The target is the head-to-tail stopper from Micrococcales.

Target sequence: MSELDDFYVHTVTVETLTGTDGYGRELFAAPVILTPPDTGVFVEQKRRMVRDANGAEVISESTVYGRPEAADLFLPGSRVTYRGATSHVLTVALNDSGDLELPDHIQVALT

Starting nanobody (VHH) binder, numbered sequentially along the chain: EVQLVESGGGVVQPGGSLRLSCAASGFTYNFGPMYWYRQAAGIERELIASIIGLGITDYVDSVKGRFTISRDNSENTMYLQMNSLRAEDTGLYYCARPGVRRRGRRIYLDNANLYWGQGTLVTVSS

Backbone model:
């Protein structure tokens, strides 16, 4: 259990982008609710500059911090709903500290 | 050097079953979704099954209820259990996973750039 577990007090709903159909429509998996105490996240409402998967600089309006096992839910392009507002994932990153003991987490930049 | 290797393909009668495997090696990261695609002759590859975080799976309608994707993280291997096979299921089956970009201590998922296996042939014939 990560020492960060006490910080993950927020609930989000995630609709993971799983692909595009033959008509160019984005395909989203069924919604998954991430909620305390077991699957919660922390949402930071802070504008910051991030680079997307193509290297372009874009503005992120908020950041989701969460447990590493949730990383795959937040594919770039996925929808995230927090307190009734829906945003899209710009990037998802996992901290990699090599051999160091660490509280592992993901950082998800939202539009 | 990263590699995805599919296995388990073969010839089977309609109504039969096969289990495909996708062994991943050489990857320096252990996160990101994994996918099964298939390609029938003369048709573009189609995504048929995805396995993502927290054990969430997704399927196209044509295989839903007949195919099951699973993943064994300890062996770095993904599976596709295919039941009630039909002639229309004939094709090359590929596994795929996204690459990553590394910046400092962070690993960013890059789902616009997939690694692919070489494929395993499934033939369903009476």
């Amino acid at each position: 259990m990560s020492e960060l577990d006490d910080f993950y007090v927020h609930t989000v709903t995630v609709e993971t982008l799983t692909g595009t159909d033959g008509y160019g429509r984005e395909l989203f998996a069924a919604p998954v609710i991430l909620t305390p105490p077991d699957t919660g996240v922390f949402v930071e409402q802070k504008r910051r500059m991030v680079r997307d998967a193509n290297g372009a600089e874009v503005i992120s309006e908020s950041t989701v911090y969460g447990r590493p096992e949730a990383a795959d839910l937040f594919l770039p392009g996925s929808r995230v709903t927090y307190r009734g507002a829906t945003s899209h994932v710009l990037t998802v990153a996992l901290n990699d500290s090599g051999d160091l003991e660490l509280p592992d987490h993901i950082q998800v930049a939202l539009t | 050097e990263v590699q995805l290797v599919e296995s388990g393909g073969g010839v089977v009668q309609p109504g039969g079953s096969l289990r495909l495997s996708c062994a991943a090696s050489g990857f320096t990261y252990n996160f990101g979704p994994m996918y099964w695609y298939r390609q029938a002759a003369g048709i573009e590859r189609e995504l048929i099954a995805s396995i993502i975080g927290l054990g969430i799976t997704d399927y196209v309608d044509s295989v839903k209820g007949r195919f099951t994707i699973s993943r064994d993280n300890s062996e770095n291997t993904m599976y596709l259990q295919m039941n009630s096979l039909r002639a229309e299921d004939t094709g090359l089956y590929y596994c795929a996973r996204p690459g990553v970009r590394r910046r400092g201590r962070r690993i960013y998922l890059d789902n616009a750039n997939l690694y692919w296996g070489q494929g395993t042939l499934v033939t369903v014939s009476s």

Every complex described here is modelled, and every binding outcome is a prediction rather than a measurement.

If I had to sum up the predicted effect of the binder replacements F31N and L54H in a word, it'd be neutral. In CDR1, F31 rests against target A71 and L94, whereas the smaller asparagine only grazes target D72. In CDR2, H54 keeps leucine's contact with target E69 but loses L73. Binder Y29 picks up target L94, which may offset these losses. The starting design remains the running best.

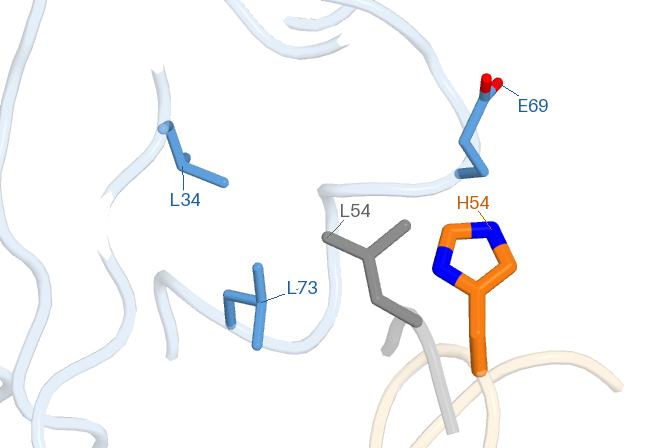
L54H beside target L34, E69 and L73, with the old side chain gray, the new one orange and target residues blue. These views use one predicted model apiece and draw its polar contacts as dashes; only those that persist from model to model count as bonds in the text.

The I52Y variant should bind the target more tightly than the running best. Both side chains at this CDR2 position touch target T16, D72 and L73, so the broad ring may simply fit that surface better than branched isoleucine. Other contacts shift too: binder L54 trades target L73 for A70, and binder I56 takes up L73. I52Y is carried forward.

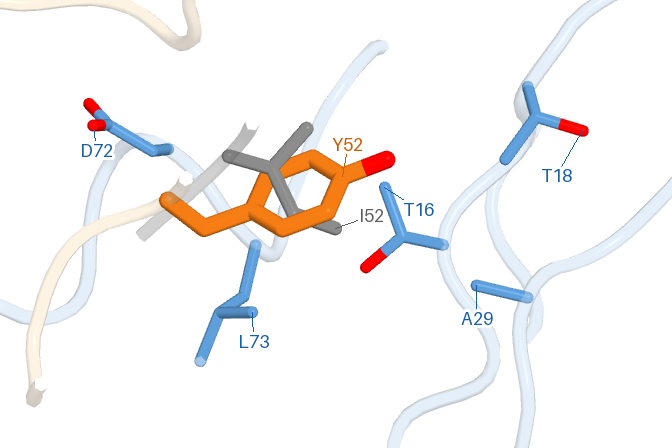
I52Y among target T16, T18, A29, D72 and L73.

Once D58L is introduced, the predicted interaction between binder and target persists essentially unaltered. Aspartate and leucine both lie against target A29, suggesting that this CDR2 contact is indifferent to charge. The running best keeps D58.

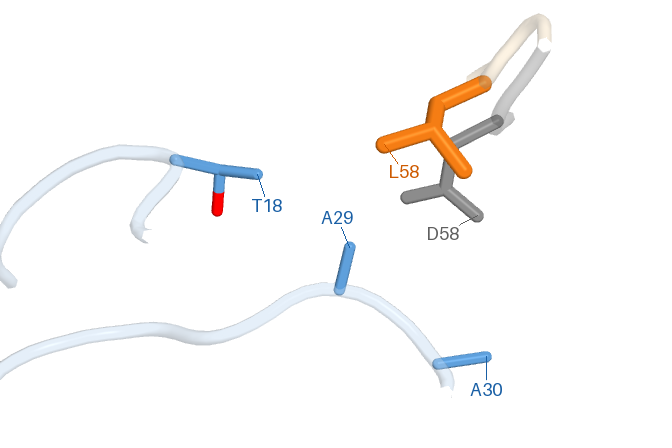
D58L near target T18, A29 and A30.

The modelled grip of the Y52L, I56M and R101L variant on the target neither tightens nor loosens appreciably. Binder L52 holds target T16 but lets go of D72 and L73. Binder M56 still covers target V32 and L73, and L101 in CDR3 still meets target A53. The contacts do not explain why the losses cost so little, and none of these replacements is kept.

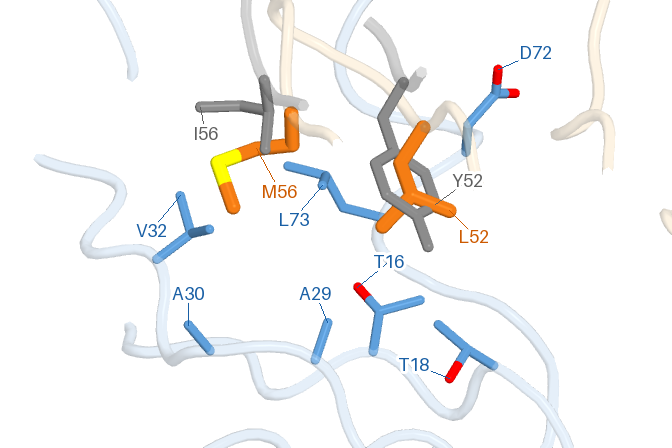
Y52L and I56M with target T16, V32, D72 and L73.

P33Q in the binder: likely a poorer binder than the running best, by prediction. The CDR1 proline sits against target D72 and L75. Glutamine hydrogen-bonds to D72 but leaves L75, and D72 loses both its backbone hydrogen bond from binder G32 and its salt bridge with framework R71. A longer polar side chain seems to disturb the arrangement around this aspartate. The variant is set aside.

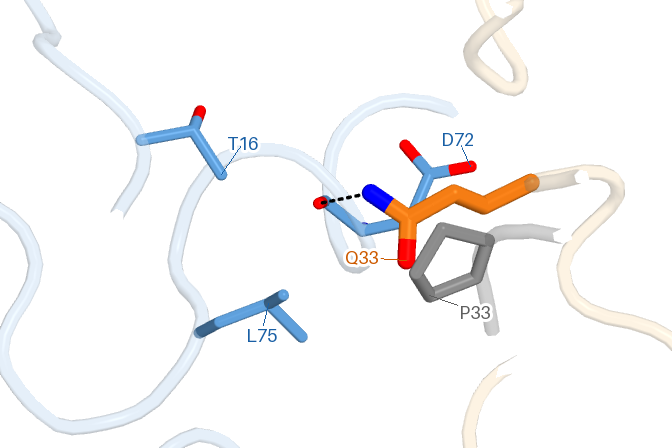
P33Q beside target T16, D72 and L75.

Combining Y29H, R105S and R106Y in the binding loops has a roughly neutral influence on predicted binding. In CDR3, Y106 keeps arginine's contacts with target A93 and Q107 and adds L94 and N95. Binder S105 makes a backbone hydrogen bond with target D96, which arginine only brushed, while binder position 29 loses its faint touch on D96. The added contacts bring no net advantage, and the running best stands.

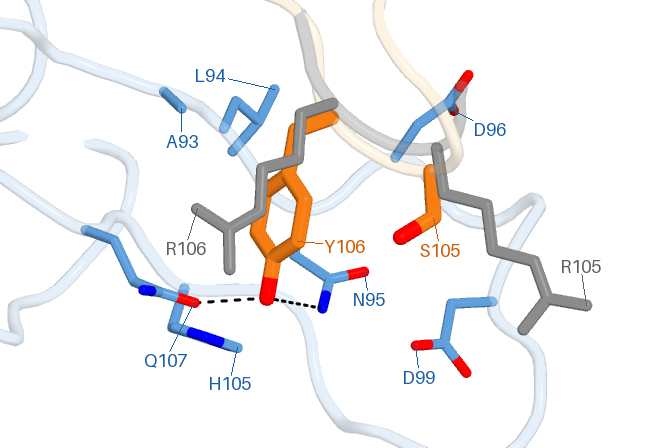
R106Y and R105S along target A93, L94, N95, D96 and Q107.

In a word, the prediction for R101V with I107L is better. Like isoleucine, binder L107 lies against target L94 and pairs with its backbone, while binder V101 only skims the target A53 that arginine leaned on. Leucine may fit the strand better, or shedding a flexible charged side chain may help, but the contacts do not settle it. Both replacements join the running best.

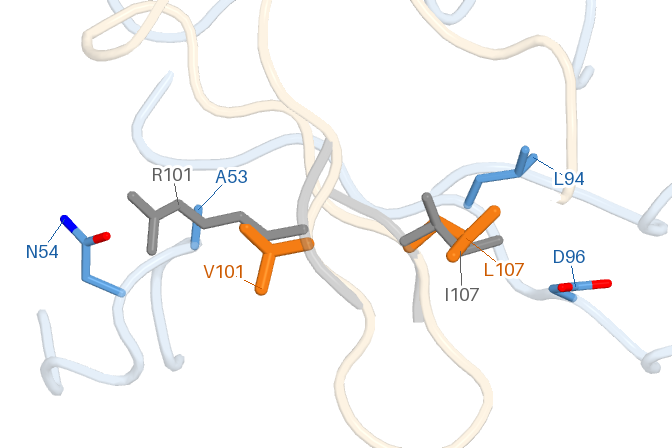
I107L and R101V with target A53, N54, L94 and D96.

The G32L and R106N variant is expected to bind the target far less tightly than the running best. Binder L32 loses glycine's backbone hydrogen bond to target D72, and the salt bridge from binder R71 to D72 disappears too. Binder N106 keeps target A93 and N95 but no longer reaches Q107. Either replacement could be responsible, and the variant is dropped.

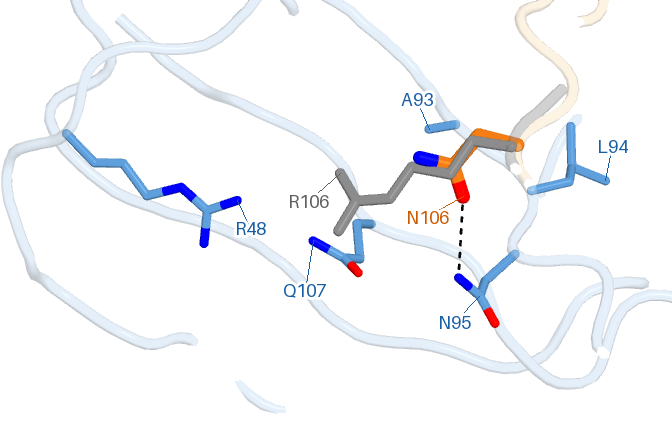
R106N near target A93, L94, N95 and Q107.

Once N111Q is introduced, the computed interaction weakens. In CDR3, N111 touches target L75 and P76 and hydrogen-bonds to the P76 backbone, whereas glutamine retains only L75. Binder Y52 also shifts off target D72 and L73. The amide is the same, so the extra methylene probably puts it out of register. N111 stays.

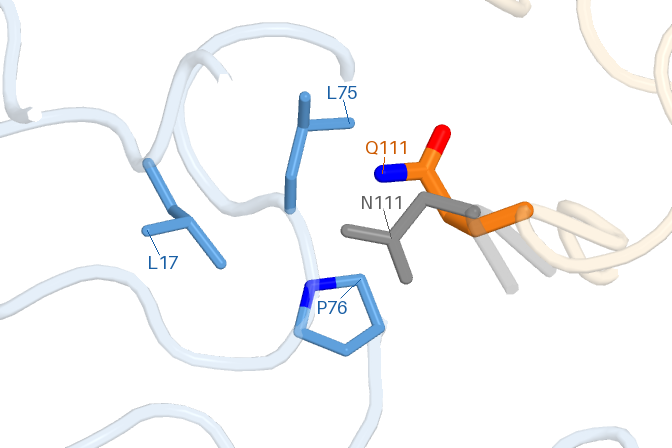
N111Q beside target L17, L75 and P76.

The predicted grip of the R102M variant on the target loosens sharply. R102 in CDR3 forms a salt bridge with target D96, which uncharged methionine cannot supply. The variant has no reliably modelled placement, so its contacts are unknown and the lost charge pair is only a plausible cause. R102 is retained.

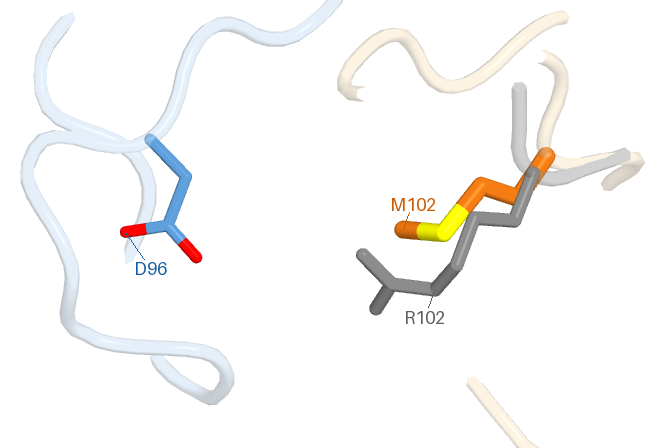
R102M with target D96.

G32L, P33A and R106N in the binder: predicted to be a far better binder than the running best. Binder A33 now supplies the backbone hydrogen bond to target D72 that G32 made, and binder L32 settles against target L94. Binder F31 moves from target A71 to P68 and E69, and binder L54 gains a backbone hydrogen bond with E69. Binder N106 again holds target A93 and N95 without Q107.

Only P33A separates this variant from the much poorer G32L and R106N pair, so alanine makes the difference in that setting. Unlike proline, it has a backbone NH to donate and no constraining ring, which may let the loop accommodate leucine next door. All three replacements are carried forward.

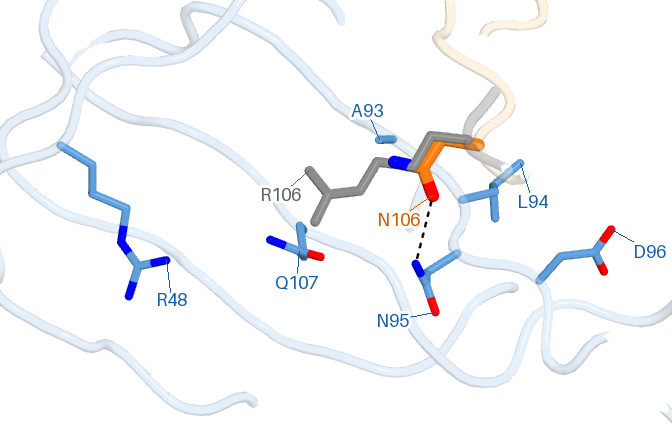
R106N with target A93, L94, N95, D96 and Q107.

Placing Y35V, V101F and L107W in the binding loops strongly disfavors predicted binding. Binder W107 keeps the backbone pairing with target L94 but loses leucine's packing there, perhaps because the indole is too bulky. Binder V35 gives up a light touch on target L75, and binder F101, like valine, finds no lasting partner. Binder N111 also stops resting on target P76. No single cause is isolated, and nothing is kept.

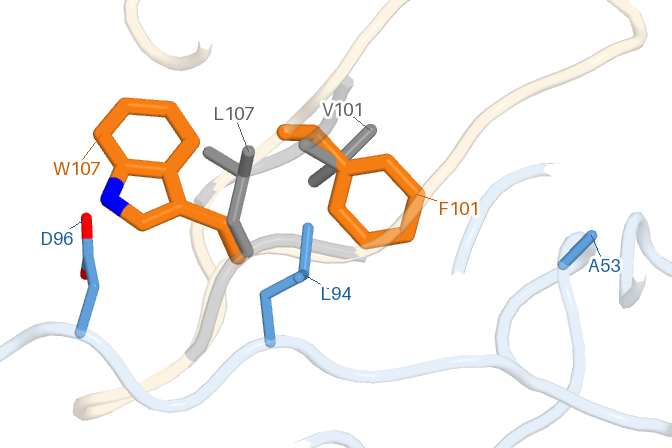
L107W and V101F near target A53, L94 and D96.

Summed up briefly, the prediction for Y52I with L107I is much worse. Binder I52 keeps target D72 and L73 but loses T16. Binder I107 still pairs with the backbone of target L94, but its packing moves to D96. Both replacements undo parts of earlier gains, consistent with branching close to the backbone being unwelcome at one or both sites. The running best is unchanged.

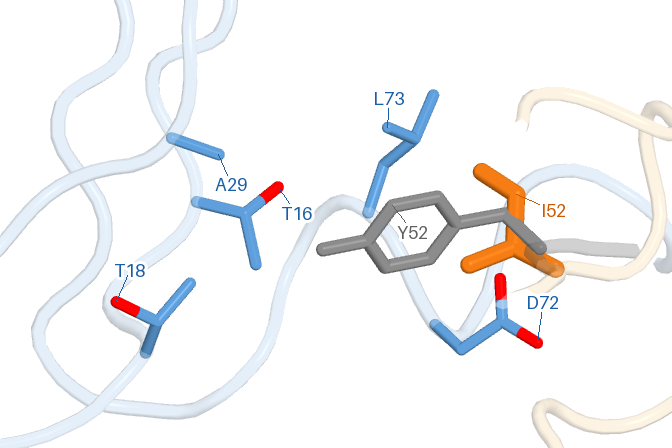
Y52I among target T16, T18, A29, D72 and L73.

The G53N, L54V and N106R variant should bind the target less tightly than the running best. Binder N53 keeps glycine's bond to target D72 and adds one to the E69 backbone, while binder R106 swaps target N95 for Q107. However, binder V54 lacks leucine's backbone bond to target E69 and contact with A70, and binder F31 leaves target P68 and E69. A poorer fit along this helix may outweigh the gain, and the variant is dropped.

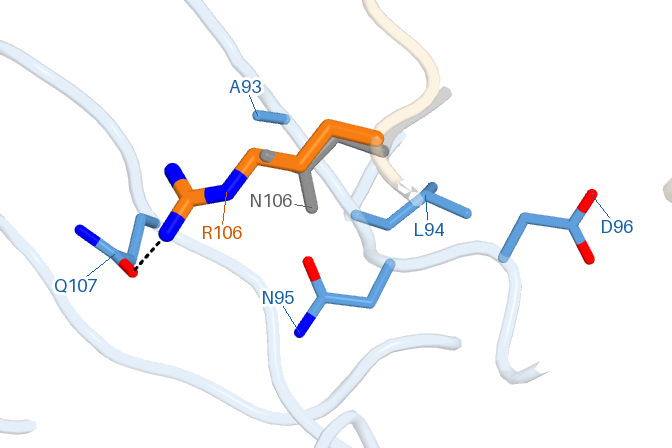
N106R beside target A93, N95, D96 and Q107.

With Y52M introduced, the modelled interaction persists at about the same strength. Methionine keeps tyrosine's contacts with target D72 and L73 but not T16. That contact therefore looks dispensable, and a flexible, unbranched side chain can apparently stand in for the ring. The running best keeps Y52.

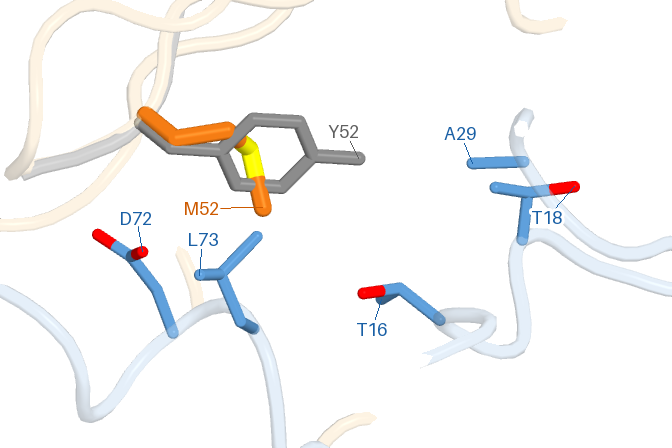
Y52M near target T16, D72 and L73.

The computed grip of the Y29V, V101I and R103T variant is neither noticeably tighter nor looser. Binder V29 loses tyrosine's contacts with target L94, L102 and P103 and its hydrogen bond to D96. Binder T103 loses arginine's bonds to the backbone of target D52 and A53, and binder I101 adds only a glancing touch on A53. The lost contacts appear to contribute little. These replacements are not adopted.

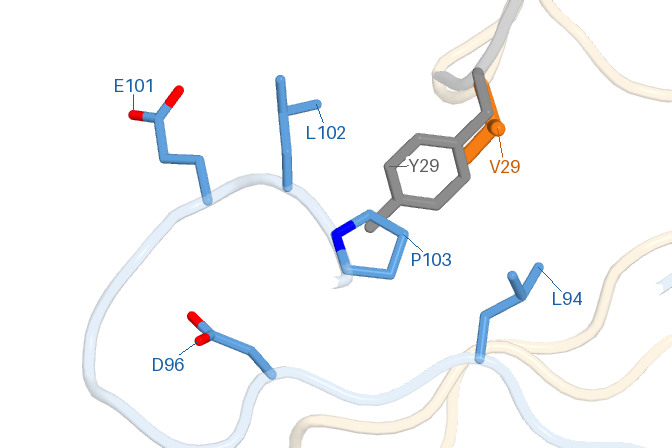
Y29V with target L94, D96, L102 and P103.

N106G and N111R in the binder: likely poorer than the running best in predicted binding. Glycine has no side chain to maintain asparagine's contacts with target A93 and N95. Binder R111 stays on target L75 but bonds to the backbone of T18 instead of P76. This echoes N111Q, although the loss at binder position 106 may matter too. Both asparagines stay.

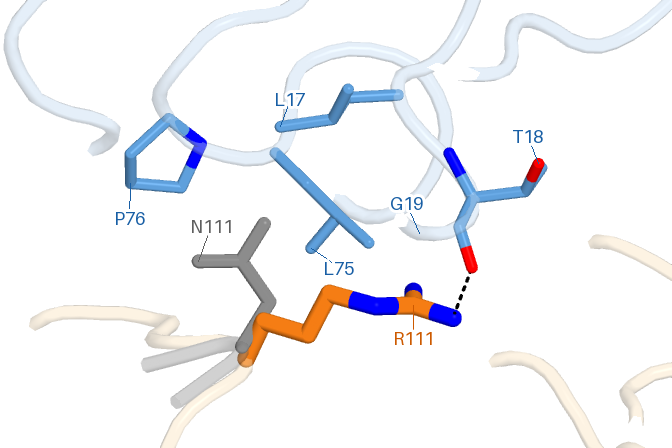
N111R beside target T18, L75 and P76.

Introducing Y52L, G53R and N106Y within the binding region disfavors predicted binding. Binder L52 loses target T16, while binder Y106 keeps target A93 and moves its hydrogen bond from N95 to Q107. Binder R53 reaches target P68 and E69, but binder F31 leaves both, and binder L54 loses its backbone bond to E69. The G53N variant shows these same losses, suggesting that a side chain here crowds its neighbours off the helix. The running best stands.

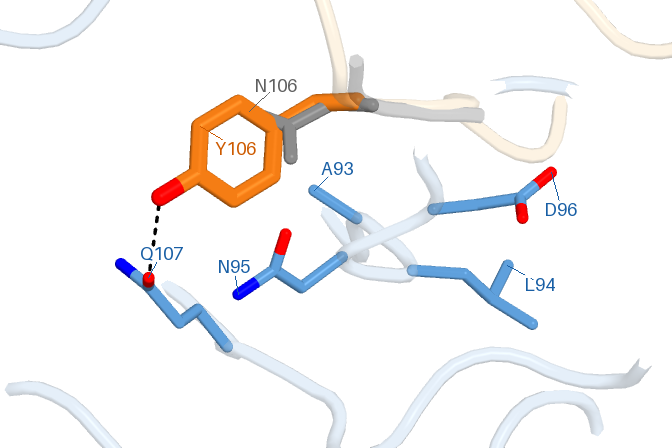
N106Y along target A93, L94, N95 and Q107.

If I had to sum up the prediction for L32K, Y52R and L109P, it'd be far worse. Binder K32 leaves hydrophobic target L94 and bonds to D72 through its backbone, while binder R52 hydrogen-bonds to target T16 but loses D72. Binder P109 still touches target L75 and V92, but loses A71, D72 and the backbone pairing with V92, as might be expected without a backbone NH. Any of these could contribute, and none is kept.

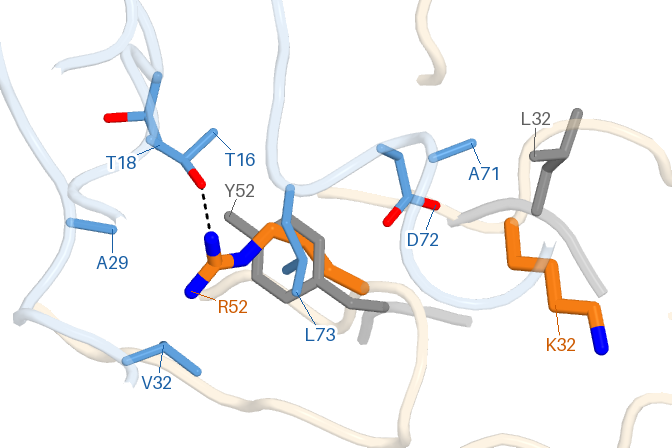
Y52R and L32K with target T16, A71, D72 and L73.

The best design overall carries G32L, P33A, I52Y, R101V, R106N and I107L. It is predicted to bind far better than the starting design, and its interface is modelled with confidence.

Final sequence: EVQLVESGGGVVQPGGSLRLSCAASGFTYNFLAMYWYRQAAGIERELIASIYGLGITDYVDSVKGRFTISRDNSENTMYLQMNSLRAEDTGLYYCARPGVVRRGRNLYLDNANLYWGQGTLVTVSS

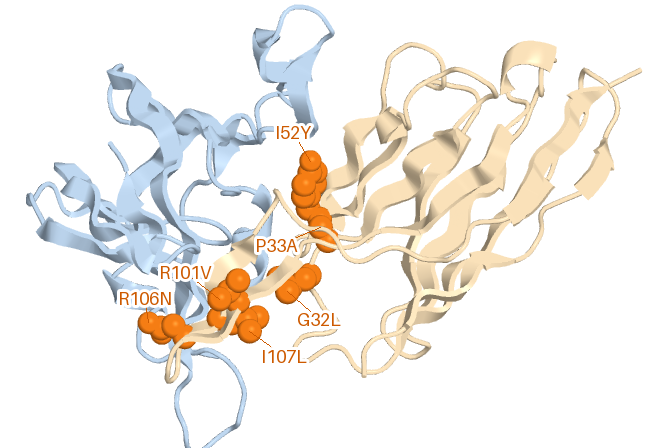
The whole final complex, with the target pale blue, the binder pale orange and side chains that differ from the start as orange spheres.

The predictions favor a binder that holds two parts of this target: the helix from P68 to L73 and the strand from T91 to D96. At the helix, they favor alanine at binder position 33, whose backbone bonds to target D72, together with leucine at 32, which reaches across to target L94. Glycine at binder 53 and leucine at 54 preserve the fit around target E69, and tyrosine or methionine at binder 52 covers target D72 and L73.

Along the strand, they favor leucines at binder 107 and 109, which combine hydrophobic contact with backbone pairing to target L94 and V92. Arginine at binder 102 complements target D96, and the short amide of binder N111 suits the backbone of target P76. Binder positions 29, 58, 101, 103 and 105 appear more tolerant.

The predictions argue against methionine at binder 102, longer side chains at 111, isoleucine at 52, and glutamine at 33 or proline there beside L32. Side chains at binder 53, tryptophan at 107 and proline at 109 also look unfavorable, with less certainty because each appears only alongside other replacements.